# Nanobody variants against the GIY-YIG domain of DP2720

The target is the GIY-YIG domain of the UPF0213 protein DP2720 from Desulfotalea psychrophila.

Target sequence: PAWFVYIVQCADGTLYTGITTNIARRITEHNSSAKGARYTRSRRPVMLVYRETCRDRSEASKREYAIKQLSPTRKRT

Starting nanobody, numbered sequentially: QLQLVESGGGLVQAGGSMRLSCAASRNIGRFEVGWHRQAPGKQRELVAQIDNYQTEVADSVKGRFTISRDNTKNTVYLQMNSLKVEDTAVYYCAALDLKILLFYWGQGTQVTVSS

Structure prediction before any mutation:
Amino acid sequence: PAWFVYIVQCADGTLYTGITTNIARRITEHNSSAKGARYTRSRRPVMLVYRETCRDRSEASKREYAIKQLSPTRKRT
Amino acid sequence: QLQLVESGGGLVQAGGSMRLSCAASRNIGRFEVGWHRQAPGKQRELVAQIDNYQTEVADSVKGRFTISRDNTKNTVYLQMNSLKVEDTAVYYCAALDLKILLFYWGQGTQVTVSS
Repeated sequence: PAWFVYIVQCADGTLYTGITTNIARRITEHNSSAKGARYTRSRRPVMLVYRETCRDRSEASKREYAIKQLSPTRKRT
Repeated sequence: QLQLVESGGGLVQAGGSMRLSCAASRNIGRFEVGWHRQAPGKQRELVAQIDNYQTEVADSVKGRFTISRDNTKNTVYLQMNSLKVEDTAVYYCAALDLKILLFYWGQGTQVTVSS
């Protein structure tokens, strides 16, 4: 199946990056279930602000890593 | 640092077309740009996105909405065809600078689709 890199904006304005095969399901998990990430559970609701299609999990993981390296702190405007 | 101004909204009959514009205060080509919408009583949702490599549209608007960019005018467009009443919403332009992970919202423009 296709893999995606996505970014959500959290309620505090900060951004969270992840990968998934199903963006709608993953956003629902972030907003309503224990399967969401610890970071986003305390900053609900979150909203999808960027998505990118990747060929496979390996490409998505590499892309996720590259994006996470762009912001060594989580300071946002 | 970045200002985004949406325009082109208004009233349109179902089945009609409308083009929204998002003008940026500086070079828009650096950014990943999206159109979001918020219907009354609903959460804001991403409906279309453009970056240097690809465009994406939400399933609910696939085949009807097209996003494009004119870097010479620092403007991103949303072409909306075959409009439905459920497309009624405030539409927001948003830009993401992936290099520094900063995200900017526009002020929004109202689109109202009448039956």

All structures and binding effects described here are predicted by computation, and none has been measured.

## 1. K99F and L101E

With K99F and L101E in the binder's CDR3, the modelled interface deteriorates. F99 rests against target L70, which the lysine only grazed, and E101 adds a hydrogen bond to the existing contact with target S71. However, binder L98 loses target Y50, and binder F103 loses target Q9 and L15. This lost packing may outweigh the gains, and the starting sequence remains the working design.

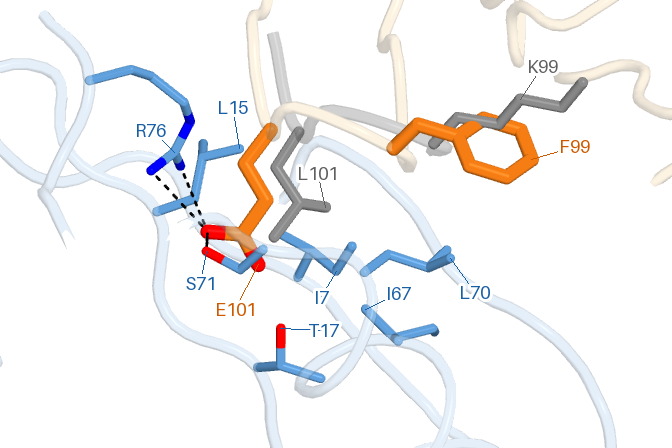
L101E and K99F near target I67, L70 and S71, with old side chains in gray, new ones in orange and target residues in blue. Only one of the repeated predictions is pictured each time, with dashes for its possible hydrogen bonds; the text counts only contacts that most of the models share.

## 2. Q49K and F103L

Pairing Q49K in CDR2 with F103L in CDR3 makes the modelled interface deteriorate. Binder K49 keeps the glutamine's hydrogen bond to the backbone of target R51, but not its packing against Y50 and R51. The smaller L103 still reaches target Q9 and V49 but loses L15. Either loss could be responsible, and neither mutation is kept.

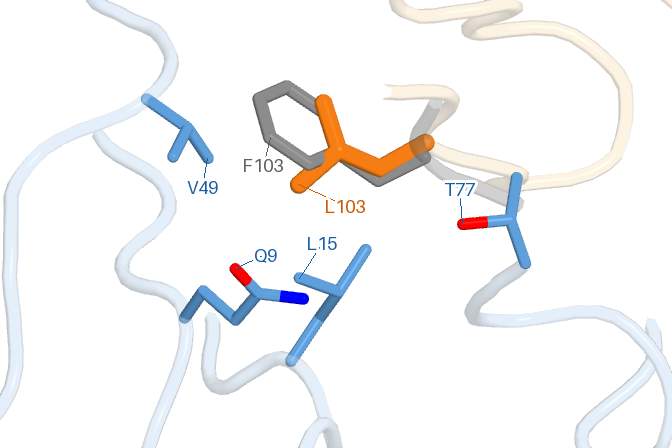
F103L beside target Q9, L15 and V49.

## 3. E56H

The modelled interface improves with the single CDR2 mutation E56H. The glutamate's hydrogen bond to target T53 gives way to histidine packing against target R51, which binder L46 now contacts as well. A flat ring can lie along an arginine side chain, and that may suit this strand better than the original polar contact. H56 enters the working design.

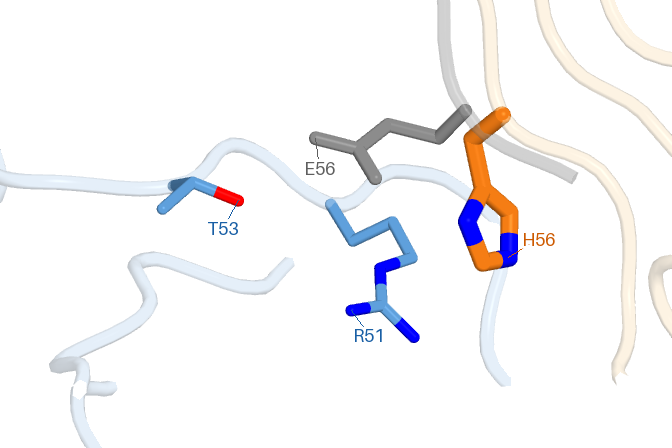
E56H with target R51 and T53.

## 4. E32M and I100V

When E32M in CDR1 is combined with I100V in CDR3, the modelled interface improves. Binder residue 32 lies against target Y50 before and after, but methionine offers the ring an uncharged partner, plausibly avoiding the cost of burying a carboxylate. V100 brushes target L70, S71 and R74, whereas isoleucine had no consistent contact. The two effects cannot be separated, and both mutations are carried forward.

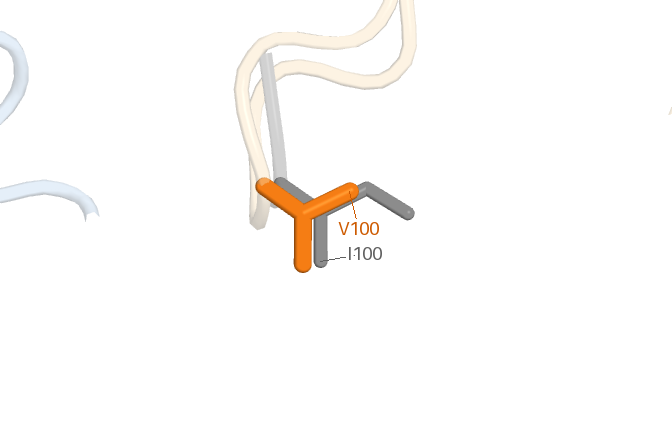
I100V, with no target residue close enough to be drawn.

## 5. Q49K and K99I

This step combines Q49K in CDR2 with K99I in CDR3, and the modelled interface deteriorates sharply. The variant cannot be placed reliably on the target, so its contacts are unknown. In the working design, binder Q49 packs against target Y50 and R51 and bonds to the R51 backbone, while binder K99 only skims target L70. Q49K, shared with step 2, is the likelier cause, though neither step isolates it. Both mutations are dropped.

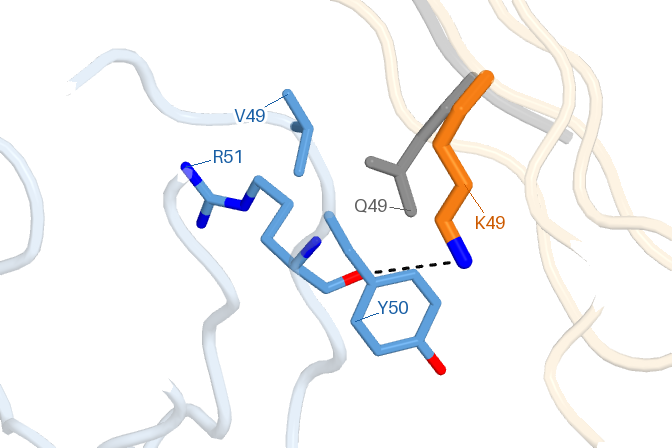
Q49K shown with target V49, Y50 and R51.

## 6. L98Y and V100T

A large deterioration of the modelled interface follows the CDR3 mutations L98Y and V100T. Y98 meets target Y50 as the leucine did, T100 stays at the margin near target L70, and binder F103 loses target Q9. These modest contact changes do not explain so large an effect. The working design retains L98 and V100.

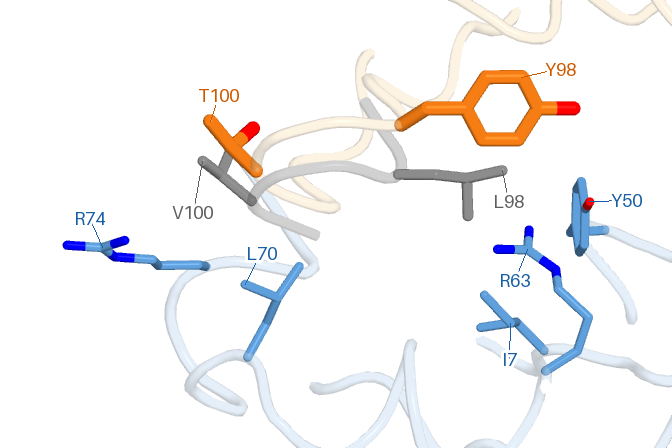
L98Y and V100T among target Y50, R63, L70 and R74.

## 7. M32A and V33M

With M32A and V33M, neighbours in CDR1, the modelled interface improves. Alanine still touches target Y50, suggesting that a long side chain is unnecessary there, while binder residue 33 has no stable target contact in either form. Binder H36 trades a hydrogen bond to the backbone of target L48 for packing against target V49, and binder F103 loses target Q9. The contacts give no clear reason for the gain. Both mutations join the working design.

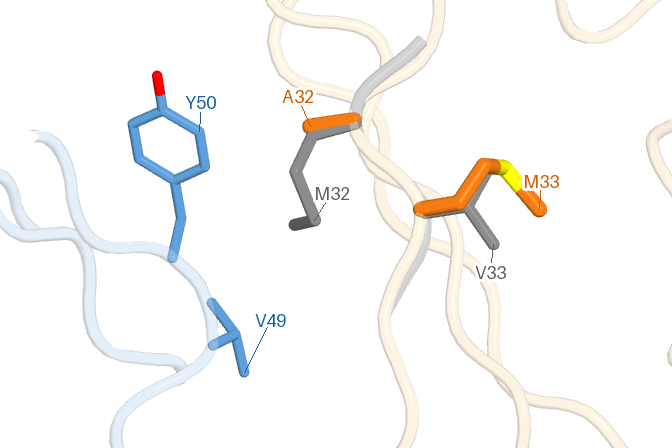
M32A and V33M with target V49 and Y50.

## 8. L102F

The CDR3 mutation L102F leaves the modelled interface essentially unchanged. Leucine rests against target R74 in the working design, whereas phenylalanine finds no lasting partner. That contact therefore appears to contribute little. With no advantage from the ring, L102 stays.

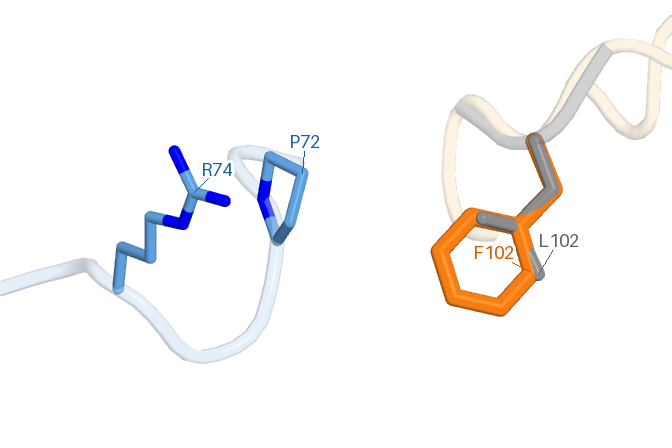
L102F near target P72 and R74.

## 9. L101Y and F103K

The modelled interface deteriorates severely when CDR3 receives L101Y and F103K. Where L101 contacts target I67 and L70, tyrosine reaches I7, L15, I67 and S71 and hydrogen-bonds to T17. K103 keeps contact with target V49 and bonds to its backbone, but gives up L15. Binder H36 and Q54 also lose their packing against target V49 and T53, respectively. Placing a charge on the nonpolar patch formerly covered by F103 is a plausible cost, and the pair is discarded.

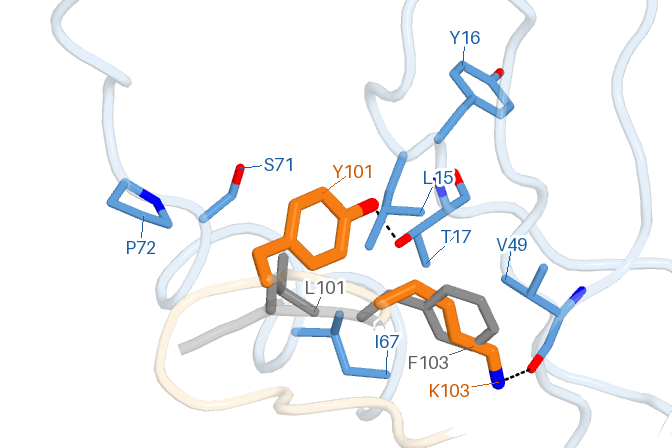
L101Y and F103K with target L15, T17, V49 and I67.

## 10. L96T and F103N

After L96T and F103N, both in CDR3, the modelled interface deteriorates greatly. No dependable binding arrangement emerges, so only the old contacts can be read: L96 against target Y50, and F103 against target L15 and V49. Smaller, more polar side chains probably remove hydrophobic support at both sites, although their shares are unknown. Neither mutation is adopted.

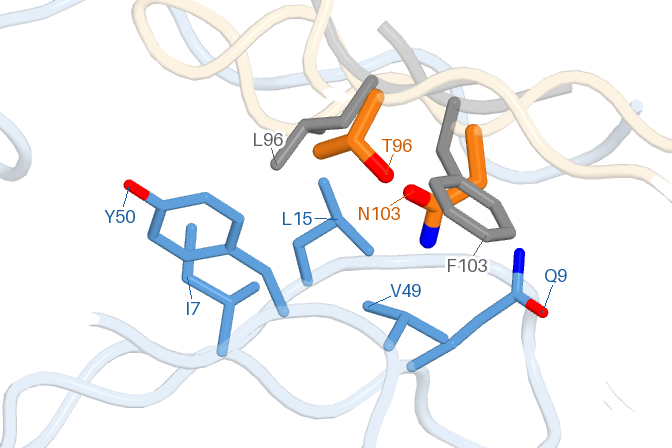
F103N and L96T laid onto the working design's pose, near target L15, V49 and Y50.

## 11. H56N and L101Y

H56N in CDR2 and L101Y in CDR3 together cause the modelled interface to deteriorate. Asparagine makes only glancing contact with target R51, where histidine packed, and binder Q54 stops packing against target T53. Y101 again exchanges target L70 for L15 and S71 and hydrogen-bonds to T17, without a net benefit for the pair. The decline is milder than in step 9, consistent with F103K doing harm there. The working design is unchanged.

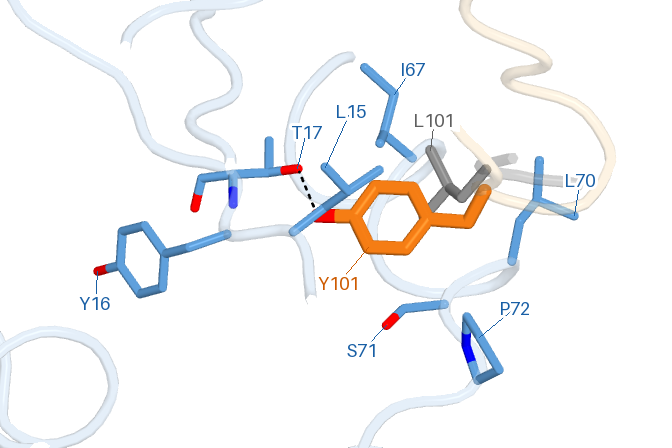
L101Y among target L15, T17, I67, L70 and S71.

## 12. L101H and F103I

The modelled interface holds about level with L101H and F103I in CDR3. H101 keeps target I67, loses L70 and picks up L15 and P72, while I103 retains target V49 but not L15. An aromatic ring at binder position 103 thus seems dispensable in this pairing, perhaps because isoleucine stays nonpolar and histidine takes over the contact with target L15. The working design keeps L101 and F103.

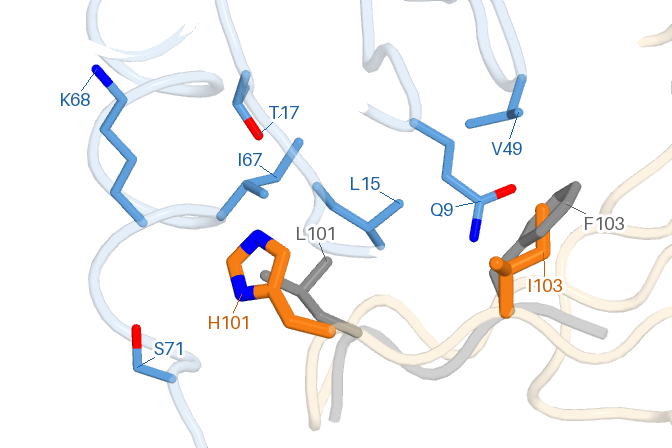
L101H and F103I beside target L15, V49 and I67.

## 13. L101V and F103R

CDR3 takes L101V and F103R, and the modelled interface deteriorates steeply. V101 keeps target L70 but swaps I67 for L15. Like the lysine in step 9, R103 contacts target V49 and bonds to its backbone while losing L15. Binder H36 shifts from packing against target V49 to a backbone bond with target L48. The parallel suggests that positive charge fits poorly at binder position 103, although position 101 changes in both steps. Neither mutation is kept.

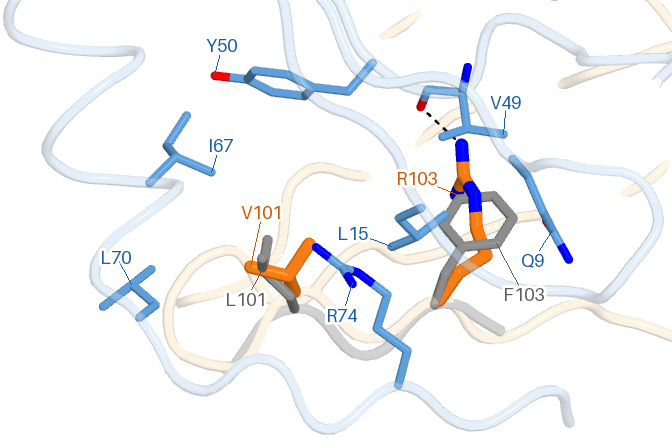
L101V and F103R with target L15, V49, I67 and L70.

## 14. Q54N and L102W

Combining Q54N in CDR2 with L102W in CDR3 makes no appreciable difference to the modelled interface. The shorter N54 loses the glutamine's packing and backbone hydrogen bond at target T53. W102 lies against target T73 in place of R74, and binder F103 regains target Q9. These changes may offset one another or each be minor, and the working design stays as it is.

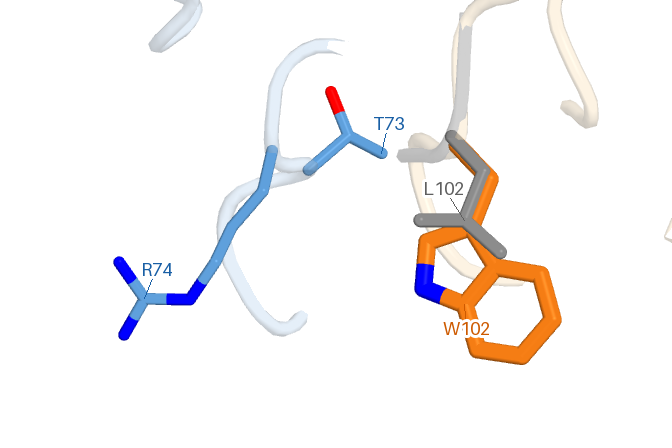
L102W next to target T73 and R74.

## 15. H56E and Y104K

The modelled interface deteriorates with the CDR2 reversion H56E and the CDR3 mutation Y104K. E56 packs against target R51, forms a salt bridge with it and hydrogen-bonds to T53, but binder Q54 loses its hold on that threonine. Binder residue 104 has no persistent target contact before or after. The result agrees with the preference for histidine in step 3, despite the salt bridge, though an indirect effect of K104 remains possible. The pair is set aside.

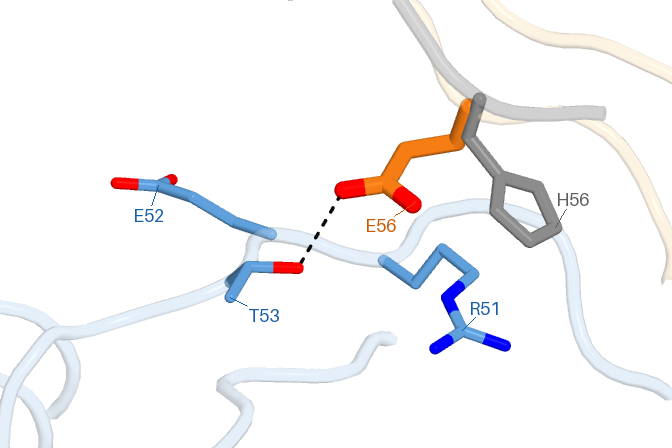
H56E alongside target R51, E52 and T53.

## 16. L98R and L101G

With L98R and L101G in CDR3, the modelled interface deteriorates. R98 preserves the leucine's packing against target Y50 and adds a hydrogen bond, but brings its positive charge close to target R63. G101 has no side chain to pack against target I67 and L70 and makes only faint contacts. Repulsion and lost packing may both contribute, and neither mutation is carried forward.

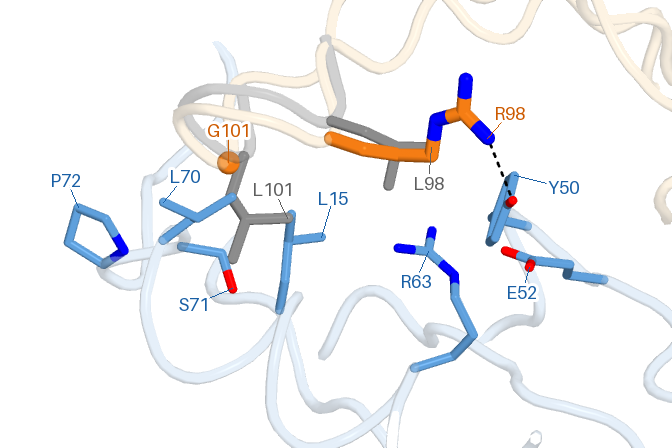
L101G and L98R near target Y50, R63 and L70.

## The resulting design and what the target favors

The best design is the working design from step 7, which carries E32A, V33M, E56H and I100V relative to the start. Its modelled interface is greatly improved over the starting one and is predicted with confidence.

Final sequence: QLQLVESGGGLVQAGGSMRLSCAASRNIGRFAMGWHRQAPGKQRELVAQIDNYQTHVADSVKGRFTISRDNTKNTVYLQMNSLKVEDTAVYYCAALDLKVLLFYWGQGTQVTVSS

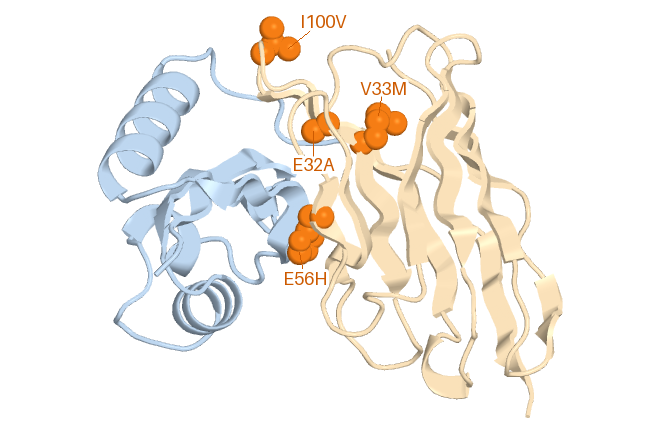
The whole final complex, with the target in pale blue, the binder in pale orange and side chains that differ from the start as orange spheres.

The predictions favor mostly nonpolar cover for target L15, V49 and Y50. Binder A32, L96 and L98 surround target Y50, and position 32 does better in the variants where it is uncharged. Binder F103 covers target L15 and V49, with isoleucine tolerated alongside H101, and binder L101 extends the packing to target I67 and L70. The framework residues H36, R44, L46 and W105 also contact the target strand from M47 to R51, but no step tests them.

In CDR2, the predictions favor glutamine at position 49, which combines packing with a bond to the backbone of target R51, and histidine at 56 against that arginine. E56H is the only improvement traced to a single mutation. In CDR3, position 102 is permissive, accepting leucine, phenylalanine or, alongside N54, tryptophan.

Although the evidence comes from paired mutations, the predictions argue against lysine at binder position 49, lysine, arginine or asparagine at 103, and tyrosine or arginine at 98. They also disfavor giving up established packing for extra hydrogen bonds or a salt bridge, since such trades repeatedly accompany a poorer modelled interface.